Researcher: The target is phosphoribosyl-ATP pyrophosphatase from Gammaproteobacteria: MSEVLQQLARTLEARKGADAGESYVASLHHRGLNKILEKVGEEATEVILAAKDAGKDGGREALIGEVADLWFHCMVMLSHLDIDSGEVVQCLDRRMGVSGHAEKAARAPRDN

The starting nanobody, numbered sequentially along its chain, is: EVQLVESGGGLVQAGGSLRLSCVASGITLRLLEMAWYRQPPGNERDWVATIFADEIMYADSVKGRFTVSRDNAKNTLYLQMNSLEPEDTATYYCWDDLNQIWGQGTLVTVSS

Folding the sequences together gives this model.
């Protein structure tokens, strides 16, 4: 699972330099942050609408697709702002447990 | 194993139409940025169109004549080519941007 997200993140970084006339991802970066945020908002709305219909025939697949599109555009947003999407995963990891409390064996390098 | 197989090429007279297919295995097309490229005889490979979800981009030379679509149930990408001109003669390839994979190509010849 994490492997798929890591591969997607690498692809999205590579597409920043692609021809904006030919690549969807490059076109988003070229148009700028406001366009990317517009897509994030649109996909979030589509997720909400699809969730209301998830119990109907085909609704599960539709919802999964809209959530995937939302995640995709969030990752484009992070890439545009030069934020590694792995930092979001690390944030969630810190919330899920006491893993930081259990890491006592080696002192971490000094952080600023 | 990810594979892309194009079909539907052939000989057609100017003004005619063809529909190309790209069948994918090992991946789900609806979650990917996919593209059509073409390579005219003795020339460089040219971009034709890109699709991601419901977003489609076309090269100026084919806009209005070519239409990209996707059938999720068949995991197949289509290129509908109308009003064909001799300049459209090329080997047509589908491209999976995420996995960096080309299909084997299908030859389209447009006679005057």
């Amino acid at each position: 699972m994490s492997e798929v997200l890591q591969q997607l993140a690498r692809t999205l970084e590579a597409r920043k330099g692609a021809d904006a006339g030919e690549s969807y991802v490059a076109s988003l970066h070229h148009r700028g942050l406001n366009k990317i945020l517009e897509k994030v908002g649109e996909e979030a709305t589509e997720v909400i609408l699809a969730a209301k219909d998830a119990g109907k025939d085909g609704g599960r697949e539709a919802l999964i697709g809209e959530v995937a599109d939302l995640w995709f555009h969030c990752m484009v947003m992070l890439s545009h702002l030069d934020i590694d999407s792995g930092e979001v995963v690390q944030c969630l990891d810190r919330r899920m447990g006491v893993s930081g409390h259990a890491e006592k064996a080696a002192r971490a390098p000094r952080d600023n | 194993e990810v594979q892309l197989v194009e079909s539907g090429g052939g000989l057609v007279q100017a003004g005619g139409s063809l529909r190309l297919s790209c069948v994918a295995s090992g991946i789900t097309l609806r979650l990917l940025e996919m593209a059509w490229y073409r390579q005219p005889p003795g020339n460089e490979r040219d971009w034709v169109a890109t699709i991601f979800a419901d977003e489609i981009m076309y090269a100026d030379s084919v806009k209005g004549r070519f239409t990209v679509s996707r059938d999720n149930a068949k995991n197949t990408l289509y290129l509908q080519m109308n009003s064909l001109e001799p300049e459209d003669t090329a080997t047509y390839y589908c491209w999976d941007d995420l996995n960096q994979i080309w299909g084997q190509g299908t030859l389209v010849t447009v006679s005057s």

Modeller: All structures and binding effects here are computed predictions, with none measured in a laboratory.

Researcher: What does L98I do in the nanobody's CDR3?

Modeller: It is predicted to be tolerated, with no net change, so the parent stays. Leucine packs against the target's L8 and T11, which isoleucine only grazes. New contacts from the binder's E33 and E55 may compensate.

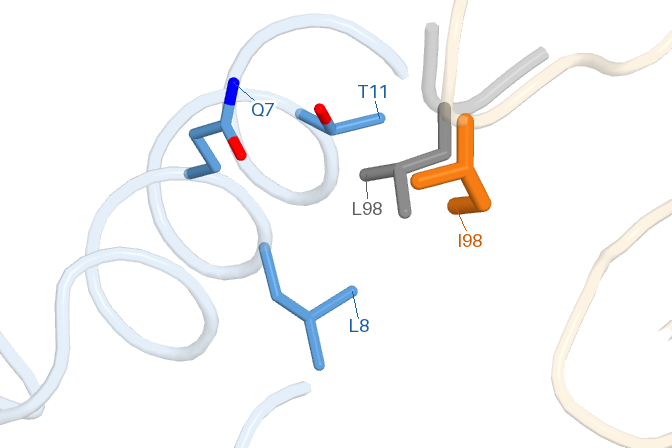
L98I near target Q7, L8 and T11, with the old side chain gray, the new one orange and target residues blue. Here and below, any dashes link polar atoms that lie close in one sampled model; the text follows the consensus of the predictions, so the two can differ.

Researcher: And A53S/D54K in CDR2?

Modeller: This variant is predicted to bind better and becomes the parent. Alanine hardly reaches the target's D69, whereas serine hydrogen-bonds to it. D54 has no lasting contact, but lysine forms salt bridges with target E43, E66 and D69. Both edits plausibly suit this acidic patch, though their shares can't be separated.

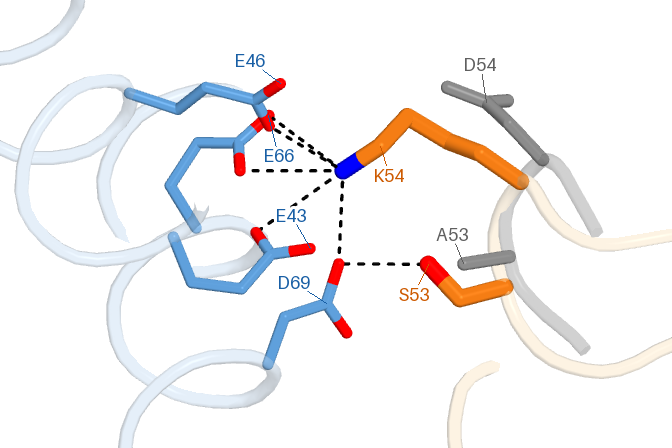
A53S/D54K with target E43, E46, E66 and D69.

Researcher: What about S53K/K54D, which moves the lysine one position back?

Modeller: Predicted binding is about the same, and the parent stands. K53 gives up serine's hydrogen bond but takes over the salt bridges to target E43, E66 and D69, while D54 sits idle. The patch seems to accept a positive charge from either position.

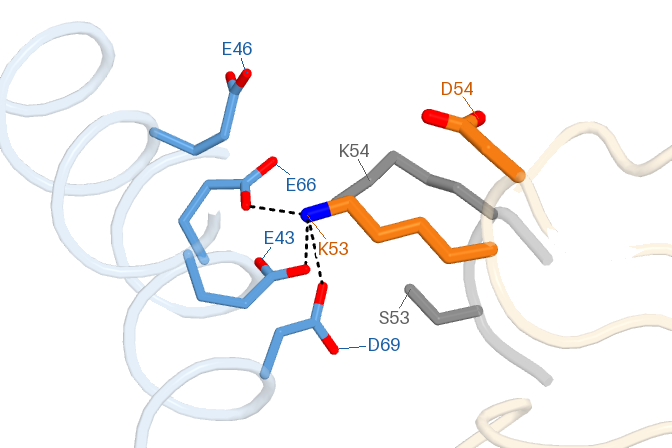
S53K/K54D with target E43, E46, E66 and D69.

Researcher: How do larger aromatics fare in F52W/L98F?

Modeller: They are predicted to be tolerated without gain, so neither is kept. Tryptophan retains phenylalanine's packing on target Y24, F72 and H73 and adds D69. F98 touches target Q7 and T11, just as leucine does in this parent.

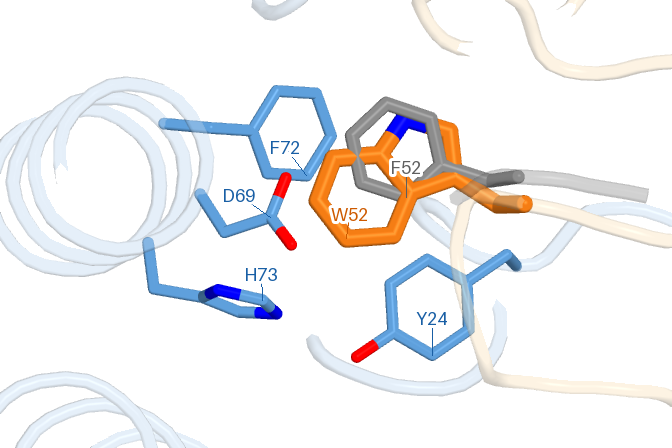
F52W with target Y24, D69, F72 and H73.

Researcher: What happens with L32T in CDR1?

Modeller: It outperforms the parent in silico and is carried forward. Neither leucine nor threonine makes steady contact with the target, and some contacts elsewhere disappear, so the interface doesn't explain the gain.

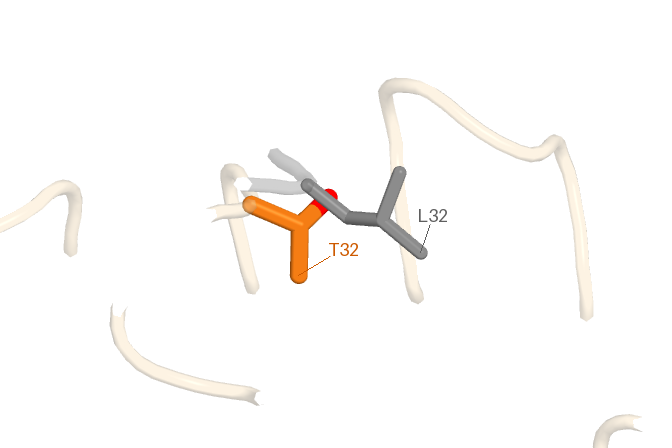
L32T, with no target residue close enough to draw.

Researcher: And R30F, in the same loop?

Modeller: It is predicted to bind more weakly and is dropped. Arginine forms salt bridges with target E66 and D69, while phenylalanine finds no stable partner. An uncharged ring probably has little to offer these carboxylates.

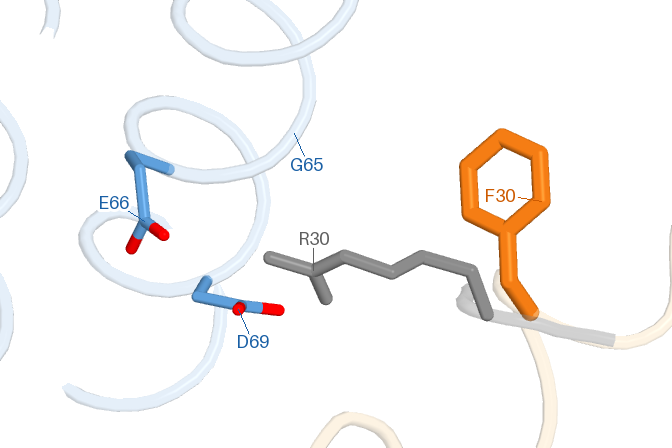
R30F with target G65, E66 and D69.

Researcher: How does R30K/F52Y compare?

Modeller: It underperforms in silico, so the parent remains. Lysine keeps the charge, yet loses arginine's salt bridges and merely rests against target G65. Y52 preserves the aromatic packing and hydrogen-bonds to target D69, while the binder's K54 loses its bridge to that residue. Arginine's reach may matter, but tyrosine could share the blame.

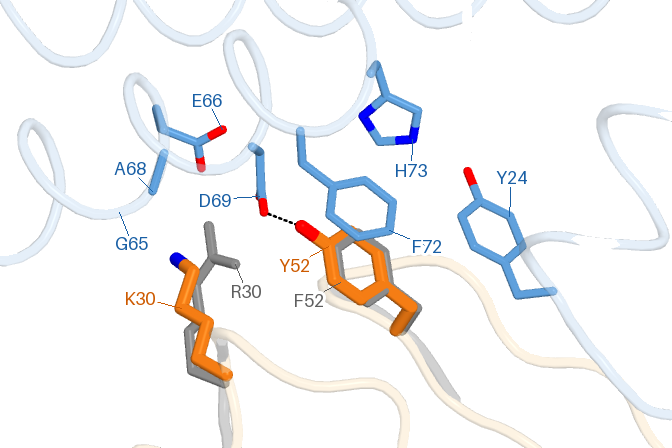
R30K/F52Y with target Y24, E66, D69, F72 and H73.

Researcher: What about L31F/Q100E, spanning CDR1 and CDR3?

Modeller: The pair is predicted to be neutral and isn't adopted. F31 packs against target G65 and A68, and E100 forms a salt bridge with target R15, where the old side chains make only glancing contact. Those additions bring no overall gain, for reasons the contacts don't reveal.

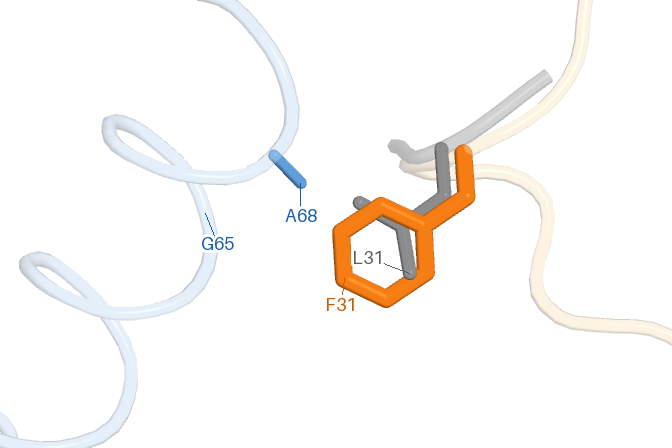
L31F with target G65 and A68.

Researcher: What does S53N/E55P do to CDR2?

Modeller: It is predicted to be severely damaging and is discarded. No reliable bound structure emerges. In the parent, S53 hydrogen-bonds to target D69, while E55 packs on target Y24 and pairs with K39. Proline removes that charge and might distort the loop, though asparagine's part is unknown.

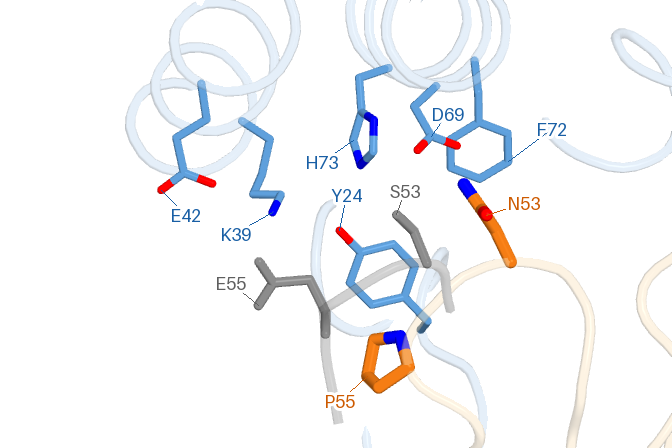
S53N/E55P with target Y24, K39, E42 and D69.

Researcher: And R30N/E33D in CDR1?

Modeller: Predicted binding is far worse, and the parent is retained. Asparagine loses arginine's salt bridges and just brushes target D69. E33 hydrogen-bonds to the backbone of target Y24 and V25, but aspartate, one carbon shorter, seems to fall short. Either loss could matter.

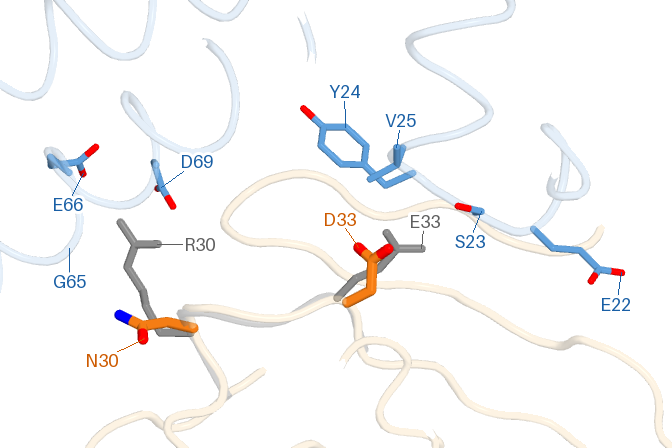
R30N/E33D with target Y24, V25, E66 and D69.

Researcher: How does R30M/D97S come out?

Modeller: It is predicted to bind worse and is set aside. Methionine is long but uncharged, and holds none of arginine's contacts. In CDR3, serine trades aspartate's salt bridge with target R15 for a hydrogen bond. The binder's E33 picks up a bridge to R15, apparently without making up the difference.

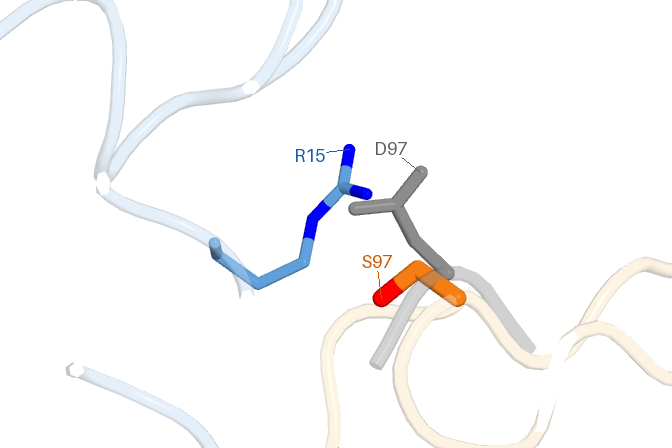
D97S near target R15, with the old binder laid onto the new pose.

Researcher: What about smaller side chains, with F52V/S53A?

Modeller: This variant is predicted to bind much more weakly, so the parent stays. Valine still meets target Y24 and F72 but misses H73, and alanine cannot make serine's hydrogen bond to target D69. Thinner packing and the missing hydroxyl may both contribute.

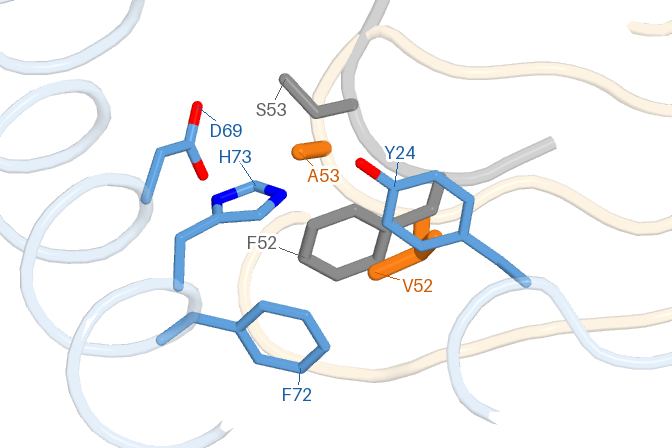
F52V/S53A with target Y24, D69, F72 and H73.

Researcher: And L98A alone?

Modeller: It underperforms by a wide margin in silico and isn't kept. Leucine packs on target T11, whereas alanine has no steady contact, and the binder's F52 also loses target H73. Since isoleucine and phenylalanine are accommodated in earlier variants, position 98 seems to need hydrophobic bulk.

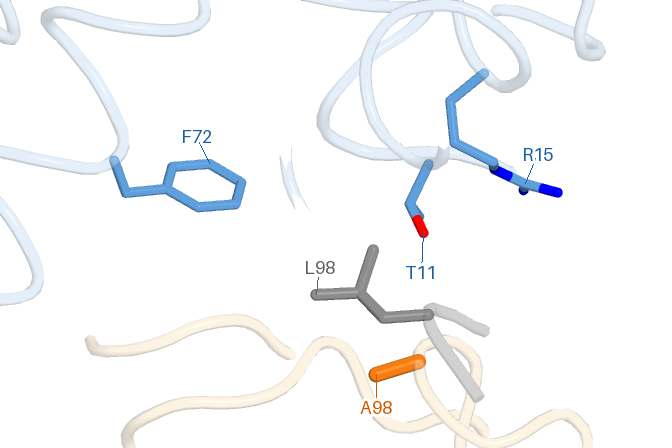
L98A with target T11, R15 and F72.

Researcher: What does T50F do at the base of CDR2?

Modeller: It is predicted to be highly damaging, leaving the parent in place. Threonine hydrogen-bonds to the backbone of E22 in a target loop, and with phenylalanine no convincing complex is found. The ring lacks that hydroxyl and may also crowd the loop.

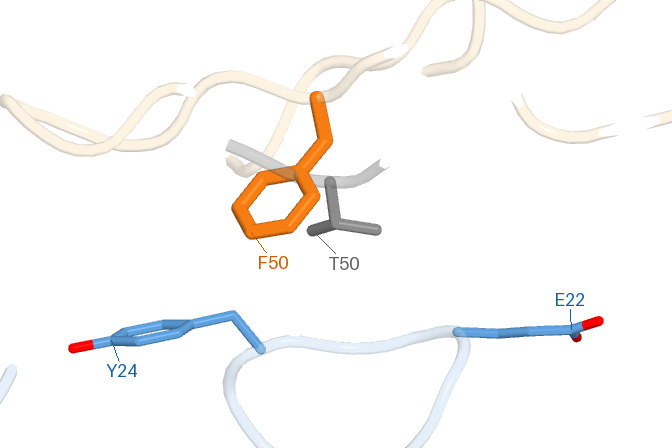
T50F with target E22 and Y24.

Researcher: How about T28L/D97N?

Modeller: It is predicted to bind worse and is not carried forward. Position 28, in CDR1, has no steady target contact either way. Asparagine hydrogen-bonds to target R15 but lacks aspartate's salt bridge and packing. As with serine, the lost charge is a plausible cause, though neither edit appears alone.

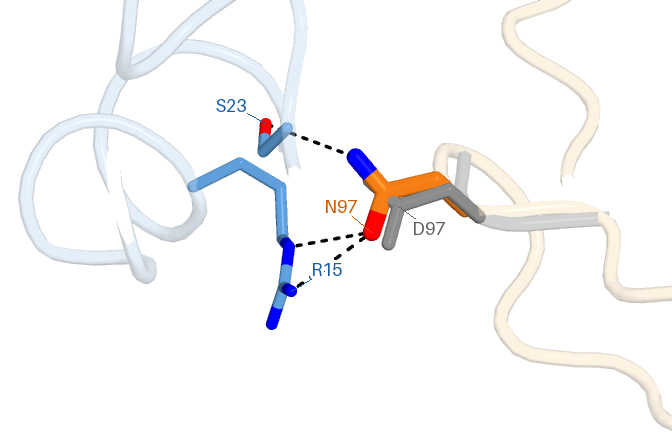
D97N with target R15 and S23.

Researcher: And T50I/F52E in CDR2?

Modeller: Predicted binding is much weaker, so the parent holds. The complex is too uncertain to read new contacts from. Isoleucine cannot supply threonine's hydrogen bond to target E22, and glutamate puts a charge where phenylalanine meets target Y24, F72 and H73.

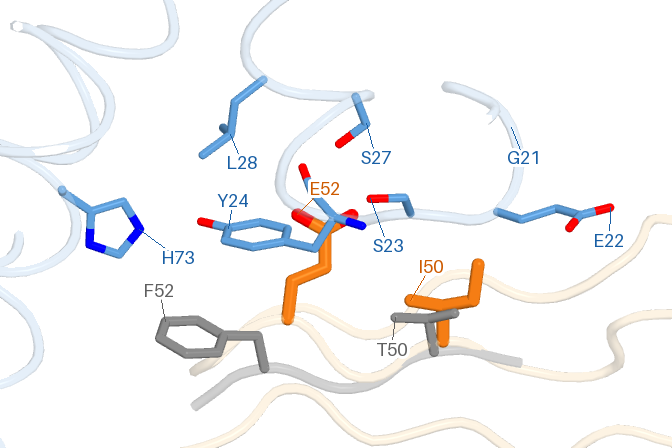
T50I/F52E laid onto the parent's pose, with target E22, Y24 and H73.

Researcher: What about T50I/S53R?

Modeller: It too is predicted to bind far worse and is dropped, with no dependable pose. The hydroxyls that bond to target E22 and D69 are both gone. Every replacement of T50 fares badly, which casts suspicion on isoleucine, but arginine beside the binder's K54 could also be responsible.

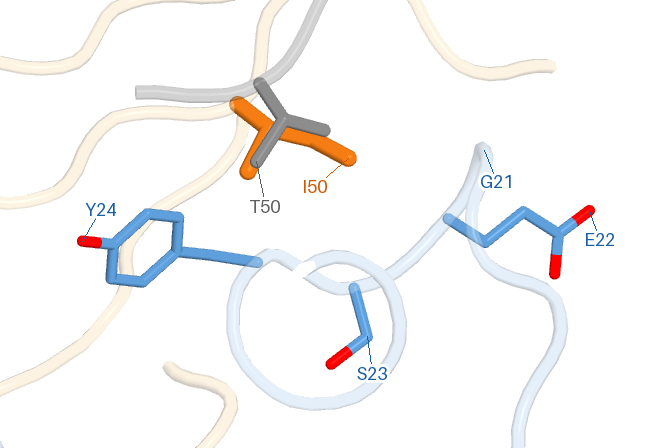
T50I with target G21, E22, S23 and Y24.

Researcher: How does L31F/L98F fare?

Modeller: The pair is predicted to be advantageous and becomes the parent. F31 lies against target G65 and A68, which leucine scarcely reaches, and F98 extends leucine's packing on target T11 to V25 and F72. That broader contact may outweigh the loss of the binder's R30 bridge to target E66 and its F52 contact with H73. Each edit appears earlier in a neutral pair, so neither earns the credit alone.

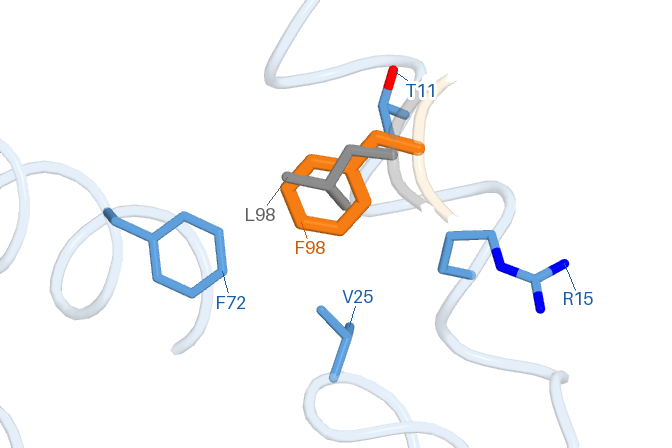
L98F with target T11, R15, V25 and F72.

Researcher: Which design is best overall?

Modeller: That last variant, carrying L31F/L32T/A53S/D54K/L98F, is predicted to bind far better than the starting nanobody. Its sequence is: EVQLVESGGGLVQAGGSLRLSCVASGITLRFTEMAWYRQPPGNERDWVATIFSKEIMYADSVKGRFTVSRDNAKNTLYLQMNSLEPEDTATYYCWDDFNQIWGQGTLVTVSS

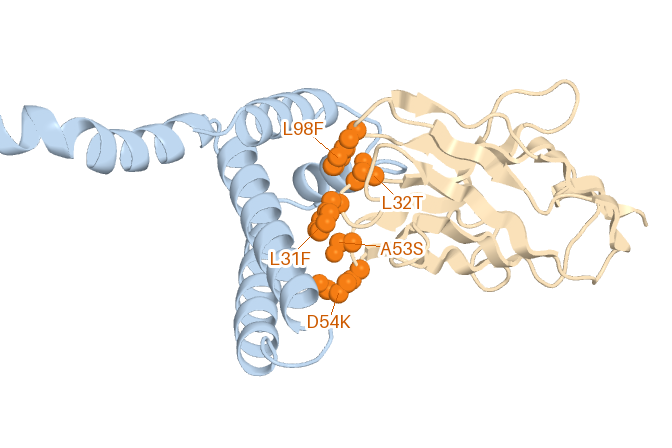
The final complex, with the target pale blue, the binder pale orange and side chains that differ from the start as orange spheres.

Researcher: What does this target want from a binder?

Modeller: The predictions favor complementary charge: R30 and K54 facing the target's acidic E43, E66 and D69 patch, with S53 hydrogen-bonding alongside, and acidic residues at 55 and 97 facing target K39 and R15. Around the target's E22 to V25 stretch, they favor T50's small hydroxyl side chain and E33's reach to the backbone.

They also favor an aromatic at 52 against target Y24 and F72, and hydrophobic bulk at 98, best as phenylalanine together with F31. Threonine is preferred to leucine at 32, for unclear reasons.

The clearest things to avoid are replacing R30, putting a bulky hydrophobe at 50 and trimming 98 to alanine. On evidence from paired edits only, the predictions also disfavor shortening E33, shrinking or charging F52, proline at 55 and neutralizing D97.